Changing a nanobody against a glutamine amidotransferase domain, one variant at a time

Our target is a glutamine amidotransferase domain-containing protein from Campylobacter.

Target sequence: MKVGVISKLIKSSYGETMQAIDLRFCPILEQNGFKTNLLIYGKTPNLKELDAVIISGGNDLNSLISNDINAARDEFETIVLNECLKLNLPILGICKGAQSLANILGAKFKKIDNHVGVHEILWRNGKKFEVNSYHNWAIEYNLNGEILATSSDNTVEAFINNDKKIIGAMWHFEREETLSAASKEIFKIFKELK

Starting nanobody sequence: QVQLVESGGGSVQAGGSLRLSCAASGSTDSIDAMGWYRQAPGKQRELVAAIADAGFTNYADFVKGRFTISRDNAKNTVYLQMNSLKPEDTAVYYCKALLLSTSGGDRLEGYWGQGTQVTVSS

Here is the predicted structure of the unmutated complex.
Amino acid sequence: MKVGVISKLIKSSYGETMQAIDLRFCPILEQNGFKTNLLIYGKTPNLKELDAVIISGGNDLNSLISNDINAARDEFETIVLNECLKLNLPILGICKGAQSLANILGAKFKKIDNHVGVHEILWRNGKKFEVNSYHNWAIEYNLNGEILATSSDNTVEAFINNDKKIIGAMWHFEREETLSAASKEIFKIFKELK
Amino acid sequence: QVQLVESGGGSVQAGGSLRLSCAASGSTDSIDAMGWYRQAPGKQRELVAAIADAGFTNYADFVKGRFTISRDNAKNTVYLQMNSLKPEDTAVYYCKALLLSTSGGDRLEGYWGQGTQVTVSS
């Protein structure tokens, strides 16, 4: 399954804007049946050659924390996501990428403090999983889609919209020492959107 | 080529409202998104709001529900409804269109309008 990957943006200590991605992100995807292709900011993506798009974590929504880096990422995401919706391409969002997709689905966001790295989620079938995430903004449940998983504070941890072929997860699969059952389930569902 | 013409700027007292318009003409069928940016004197240009062709929107955090971006596809026109205006909203507001290159280039194309002045007095 050929996937385009949207990386995060960072500034160097000298003010240079760079694309960055956790070195574990693409190798884990490739071990799980994806062929990854990093998308280049400022370049027209050839989405017709791809089966899907995956949006990495990092940065913040510009609607929550405005700065030039967050605006630039949101601008590129807007173009790519618009083209994905036109082409009916599946989209998976991870952490910040999930927030971008939740925003498209009309979600509201709640600021959270002292969010722990490892926490429990409740899957829609009643199973509990432990996941690793860090985020200052949680997704509230008023989105146009189906909720796949929640946390104990009634925030959305995973969601899907089958009509738009959108799936999001708020945790970072790339930070897991061994790919969790929750992350494997997300990949399985994402492949089925094809 | 895309041409953008802004209108609707002006002077208003704090708490007032303005509605900006941006009409796009030319090769408009390939526009992926349109948006509004603003530049106050001595500051860098910053995103205010954007709307994708598919209809989803993005806002800057300082908007805080005061502004609404919308579009009329029949007229290729994007609007920014600005309510509860504050003196710090004083800036030149620019319309921007983003589209895929139709000339075979690999780069994203961005087109800017000339800008319209918004002045909010205290």

Every structure and every binding effect described here is computed, not measured at the bench. Residues are numbered sequentially along each chain as shown.

1. The first variant carries p.Ala54Tyr, in CDR2 of the binder. Its predicted affinity is much lower, so the starting design remains the current lead. In that lead, Ala54 packs against the target's Leu85, and its backbone hydrogen-bonds to Asn82. With tyrosine, the model cannot settle on a placement for the side chain. Perhaps a large aromatic ring is hard to fit where a single methyl group sat.

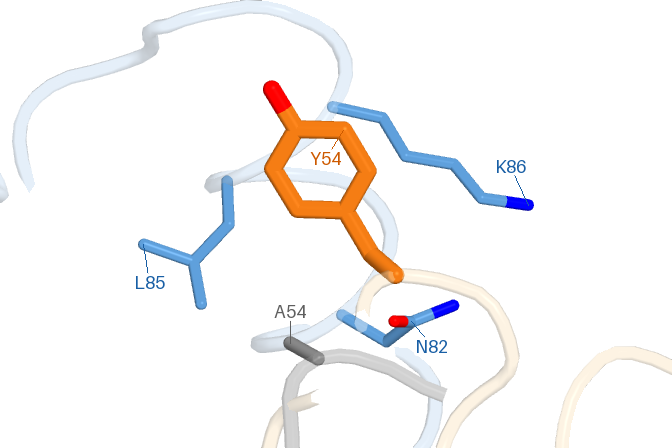
Close-up of p.Ala54Tyr, with the old side chain in gray, the new one in orange, and target residues Asn82, Leu85 and Lys86 in blue. Only one of the repeated predictions is pictured each time, with dashes for its possible hydrogen bonds; the description keeps to bonds found in a majority of the models.

2. Next comes p.Ser101Asp, in CDR3. This variant ranks much worse than the current lead, which stays as it is. Ser101 only grazes the target's Thr44, so there is little contact to lose. The aspartate has no well-defined position in the model. The mutation adds a negative charge, but the contacts do not tell us why that should cost so much.

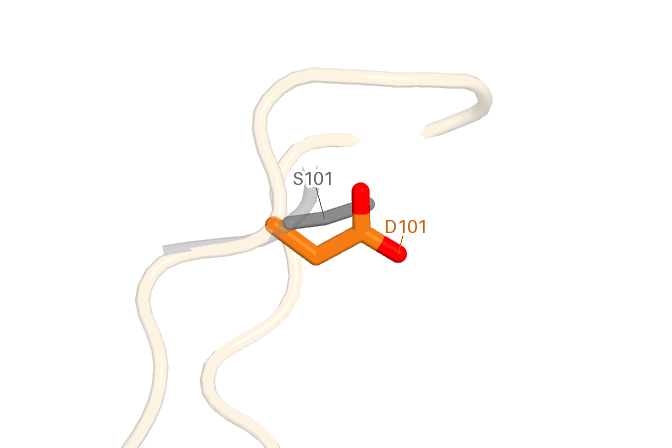
Close-up of p.Ser101Asp, with no target residue near enough to be drawn.

3. Now we move to CDR1, with p.Asp32Pro. The modelled interaction gets stronger, and this variant becomes the current lead. The old Asp32 hydrogen-bonds to the target's Asn82 through both side chain and backbone, and packs on Ile79 and Glu83. Pro32 merely skims Ile79. What aspartate also brings is a negative charge close to Glu83, itself negative, so removing it may ease some repulsion. That is only part of a story, because the binder's Asp53 now comes close to Glu83 instead. Next door, Ala33 gains packing on Ile79.

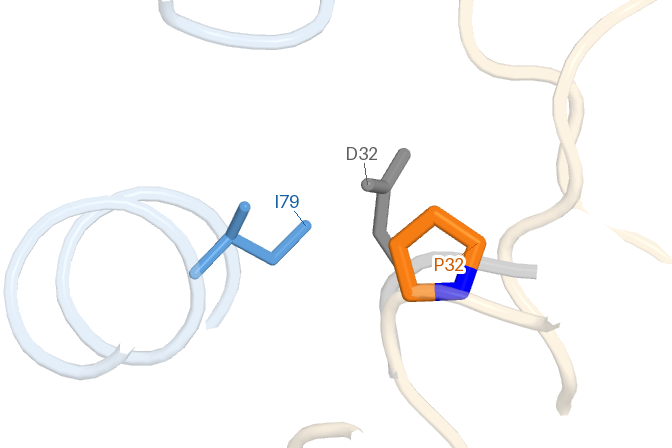
Close-up of p.Asp32Pro near the target's Ile79, with the old binder laid onto the new pose.

4. This variant combines three mutations: p.Asp53Glu and p.Phe56Pro in CDR2, and p.Leu108Phe in CDR3. Together they are predicted to diminish binding severely, and the lead is unchanged. In the lead, Asp53 forms a salt bridge with the target's Lys86. Phe56 packs across Thr78, Leu81, Asn82, Leu85 and Ile104, while Leu108 covers Gly42, Lys43 and Thr44. None of the three replacements finds a reliable place in the model. Proline is smaller than phenylalanine and has no aromatic ring, so lost packing may contribute, but we cannot divide the blame.

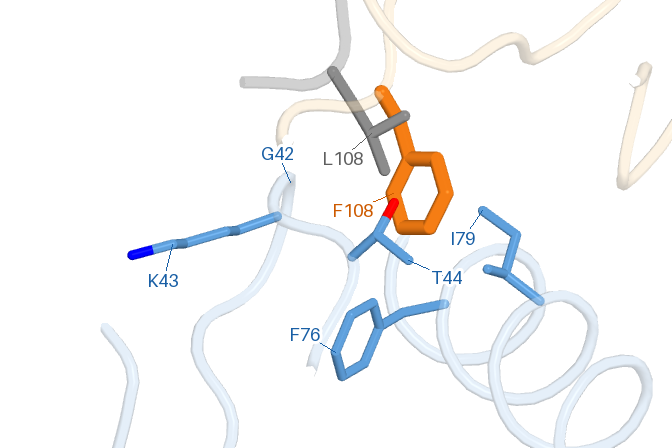
Close-up of p.Leu108Phe, with target residues Gly42, Lys43, Thr44, Phe76 and Ile79.

5. Here we have p.Ala52Asn, again in CDR2. The modelled interface deteriorates badly, and the variant is not carried forward. Ala52 is a small, nonpolar residue resting on the target's Asn82. The asparagine that replaces it has no dependable placement. It is both larger and more polar, and either property may be unwelcome in that spot.

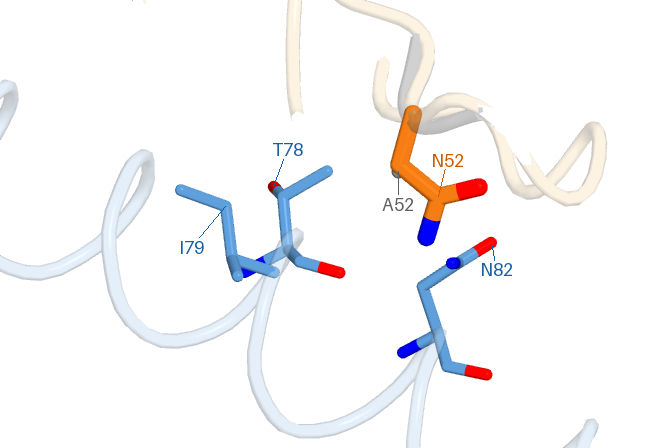
Close-up of p.Ala52Asn, laid onto the earlier design's pose, with target residues Thr78, Ile79 and Asn82.

6. Three mutations arrive together: p.Ala54Ser in CDR2, with p.Leu98Trp and p.Asp106Gly in CDR3. The variant ranks far below the current lead, which we keep. Beforehand, Ala54 packs on the target's Lys86, Leu98 packs on Glu75, and Asp106 forms a salt bridge with Lys43 as well as backbone hydrogen bonds to Thr44. Afterwards, all three positions are poorly defined. Glycine has no side chain with which to keep the Lys43 salt bridge, a plausible part of the loss, though the other two mutations may matter as much.

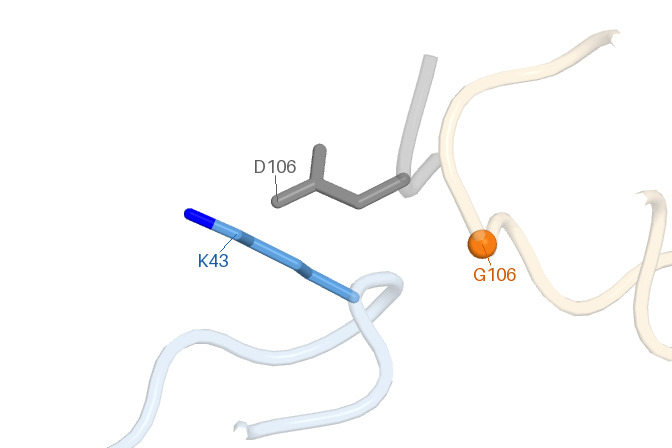
Close-up of p.Asp106Gly beside the target's Lys43.

7. Another triple: p.Ala54Arg and p.Gly55Thr in CDR2, plus p.Leu98Val in CDR3. Predicted affinity is lower, though not drastically, and the lead stands. Val98 packs on the target's Glu75 and Ile79, where Leu98 touched only Glu75. Arg54 and Thr55, however, make no lasting contact, and Ala54's packing on Lys86 disappears. Arginine and Lys86 are both positively charged, so repulsion may play a part. The effect of valine alone remains hidden.

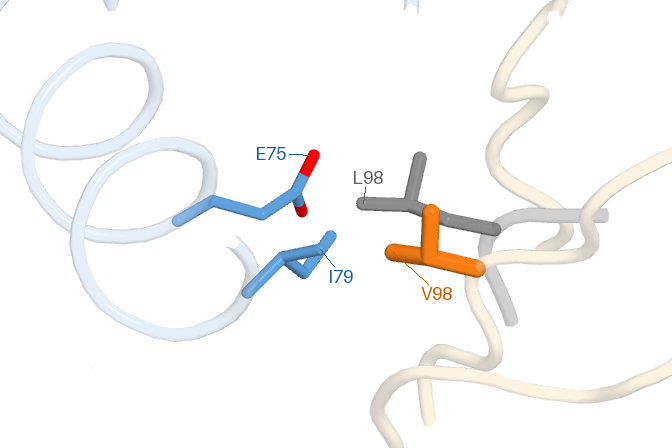
Close-up of p.Leu98Val, with target residues Glu75 and Ile79.

8. A single mutation follows in CDR3, p.Leu100Tyr. This variant ranks worse, and the lead does not change. Leu100 packs on the target's Thr44. Tyr100 keeps that contact and adds packing and a hydrogen bond to Glu83, yet the whole binder shifts. Ala33 leaves Ile79 and Ala54 leaves Lys86, while new contacts form at Ala71, Asn62 and Ser63. The larger aromatic side chain may be what forces the move, with local gains failing to cover the wider cost.

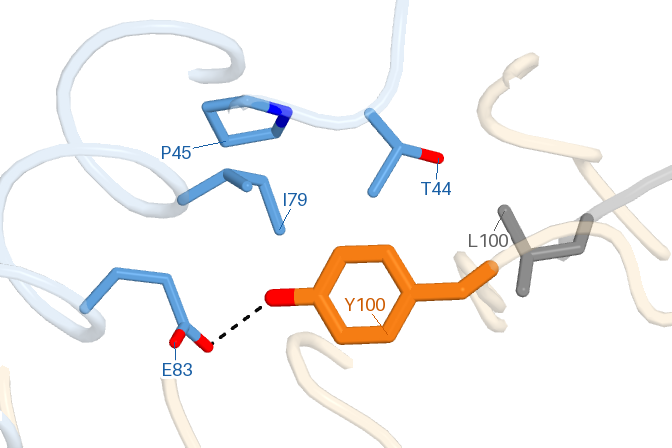
Close-up of p.Leu100Tyr, with target residues Thr44, Pro45, Ile79 and Glu83.

9. Also in CDR3, we try p.Lys96Met. It is predicted to diminish binding greatly, and we return to the lead. Lys96 packs on the target's Glu75 and forms a salt bridge with it. The methionine is not clearly placed. It may be similar in length, but it carries no charge, so it cannot replace that salt bridge, which is the likeliest reason for the drop.

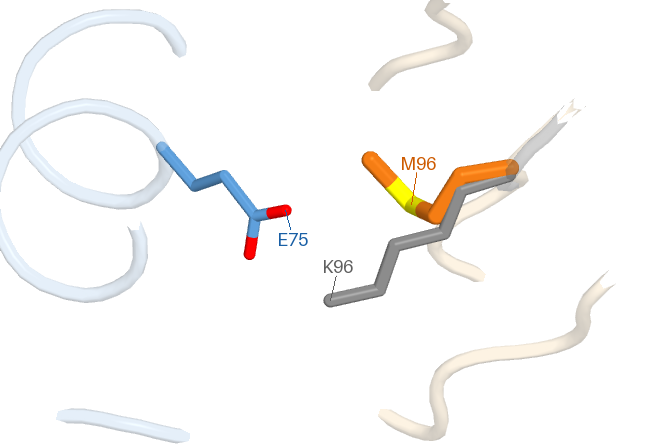
Close-up of p.Lys96Met, laid onto the earlier design's pose, with the target's Glu75.

10. Three CDR3 positions change at once: p.Leu98Gly, p.Leu100Glu and p.Arg107Phe. The modelled interaction gets much weaker, leaving the lead in place. Leu98 had packed on the target's Glu75 and Leu100 on Thr44, with Arg107 only just reaching Gly42. The model leaves all three new residues uncertain. Glycine removes one nonpolar side chain and glutamate puts a charge in place of another, so lost packing is a reasonable suspicion, but no single mutation can be singled out.

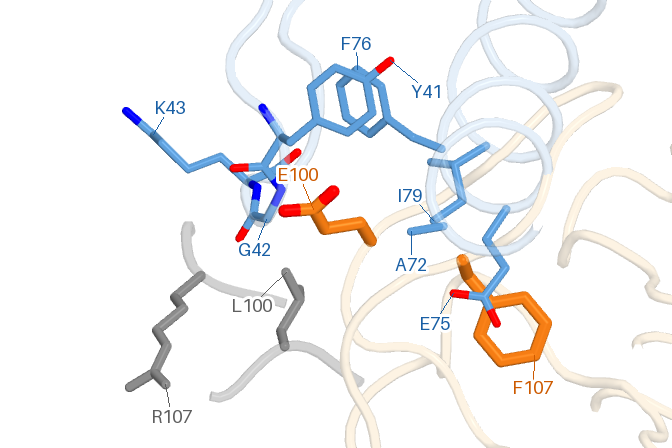
Close-up of p.Leu100Glu and p.Arg107Phe, laid onto the earlier design's pose, with Tyr41, Gly42, Lys43, Ala72, Glu75, Phe76 and Ile79 of the target.

11. Back in CDR2, p.Asp53Asn is a very small change in shape. Even so, predicted affinity is lower, and the lead holds. Asp53 hydrogen-bonds to the target's Asn82, forms a salt bridge with Lys86 and sits near the like-charged Glu83. Asn53 keeps the hydrogen bond but, being neutral, gives up the salt bridge. The relief from Glu83 apparently does not make up for it.

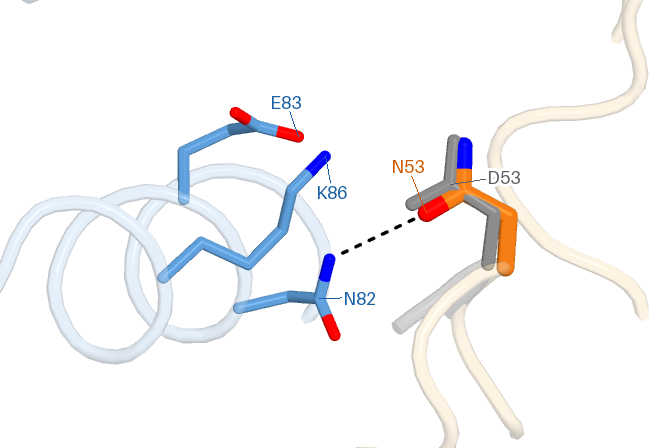
Close-up of p.Asp53Asn, with target residues Asn82, Glu83 and Lys86.

12. In CDR1, this variant carries p.Ala33Leu. It ranks better and is the new current lead. Ala33 reaches only the target's Ile79, whereas Leu33 packs on Glu75, Thr78 and Ile79. A larger nonpolar side chain probably covers more of this helix surface. That seems to outweigh the loss of Leu98's packing on Glu75.

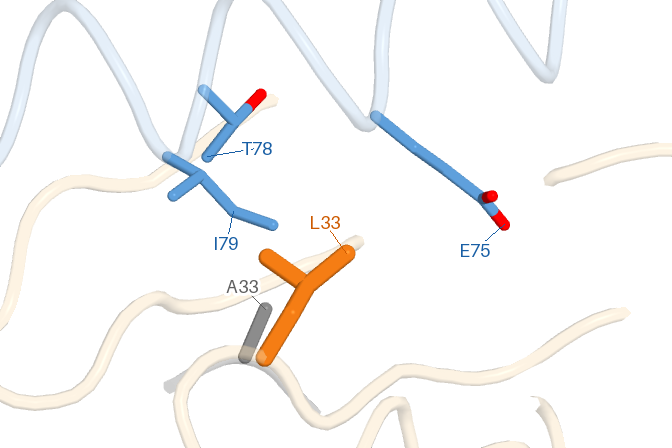
Close-up of p.Ala33Leu, with target residues Glu75, Thr78 and Ile79.

13. We revisit a CDR2 position with p.Ala54Leu. The predicted affinity falls, so the variant is set aside. The contacts would not have told us so: Leu54 keeps the backbone hydrogen bond to the target's Asn82 and the packing on Lys86, adds packing on Asn82, and Leu98 regains Glu75. Nothing listed explains the result.

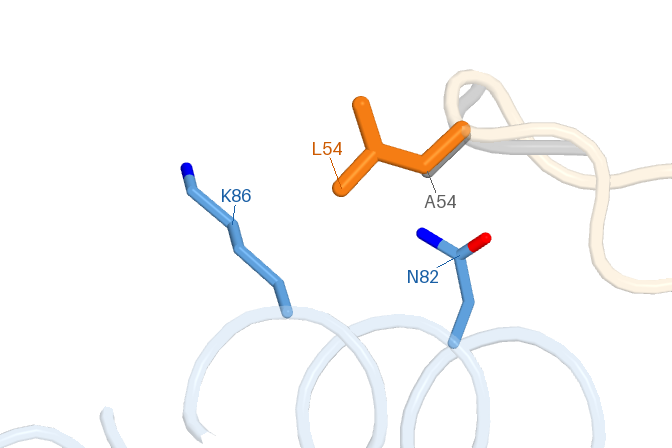
Close-up of p.Ala54Leu, with target residues Asn82 and Lys86.

14. The next CDR2 mutation is p.Asn58Lys. The modelled interface deteriorates sharply, and the lead survives again. Asn58 hydrogen-bonds to the target's Thr78. Lys58 instead forms salt bridges with Asp74 and Glu77. Meanwhile Phe56 loses its backbone hydrogen bond to Asn82, and Lys96 loses its packing on Glu75. It may be that the new charge pairs come at the expense of established contacts.

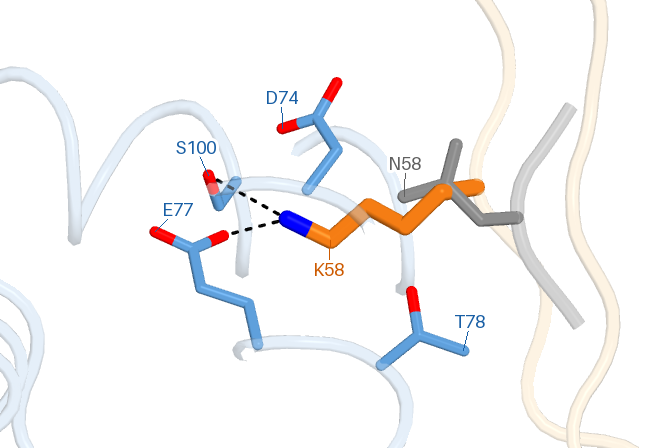
Close-up of p.Asn58Lys, with target residues Asp74, Glu77, Thr78 and Ser100.

15. This variant joins p.Asp53Glu and p.Ala54Leu in CDR2 with p.Leu98Val in CDR3. The trio is predicted to boost binding, and it replaces the lead. Glu53 keeps the salt bridge with the target's Lys86 and now packs on it too. Leu54 packs on Asn82, Leu85 and Lys86, and Val98 packs on Ile79. More nonpolar contact is a likely contributor. Since p.Ala54Leu alone ranks worse on this same background, its partners, or the combination, must matter, but we cannot say which.

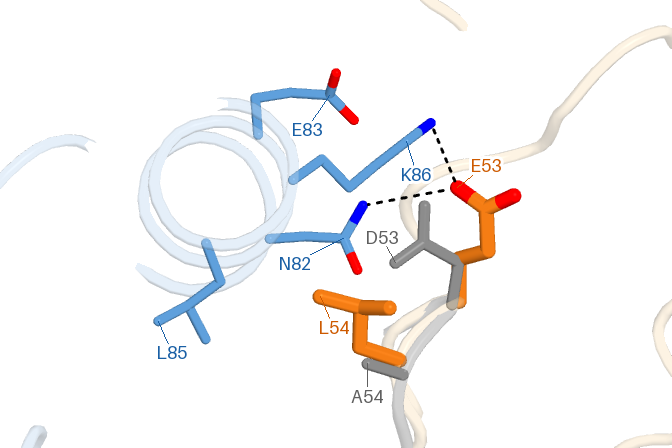
Close-up of p.Asp53Glu and p.Ala54Leu, with the old binder laid onto the new pose and target residues Asn82, Glu83, Leu85 and Lys86.

That last variant is the best design overall, and it ranks far better than the starting nanobody. It differs by p.Asp32Pro, p.Ala33Leu, p.Asp53Glu, p.Ala54Leu and p.Leu98Val.

Final nanobody sequence: QVQLVESGGGSVQAGGSLRLSCAASGSTDSIPLMGWYRQAPGKQRELVAAIAELGFTNYADFVKGRFTISRDNAKNTVYLQMNSLKPEDTAVYYCKAVLLSTSGGDRLEGYWGQGTQVTVSS

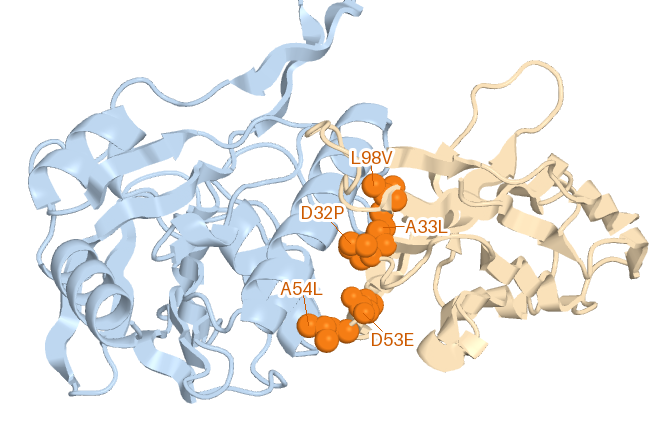
The whole final complex, with the target in pale blue, the binder in pale orange, and the side chains that differ from the start as orange spheres.

So what does this target want from a binder, as far as the predictions go? They favor nonpolar side chains over the helix around Ile79: leucine at 33 is supported on its own, and valine at 98 only as part of a group. They favor an acid at 53 to pair with Lys86, and lysine at 96 to pair with Glu75; neutral replacements rank worse at both. Proline at 32 is favored over aspartate. Alanine at 52, asparagine at 58, leucine at 100 and serine at 101 are best left alone, judging by the single mutations tried there.

Position 54 needs care: tyrosine and leucine each rank worse alone, yet leucine belongs to the best combination. Phe56, Asp106 and Leu108 make broad contacts in the final model, and changing them coincides with large losses, but only in groups, so keeping them is sensible rather than proven. Above all, avoid giving up an established charge pair, and do not assume that a new contact, even a salt bridge, means better predicted binding.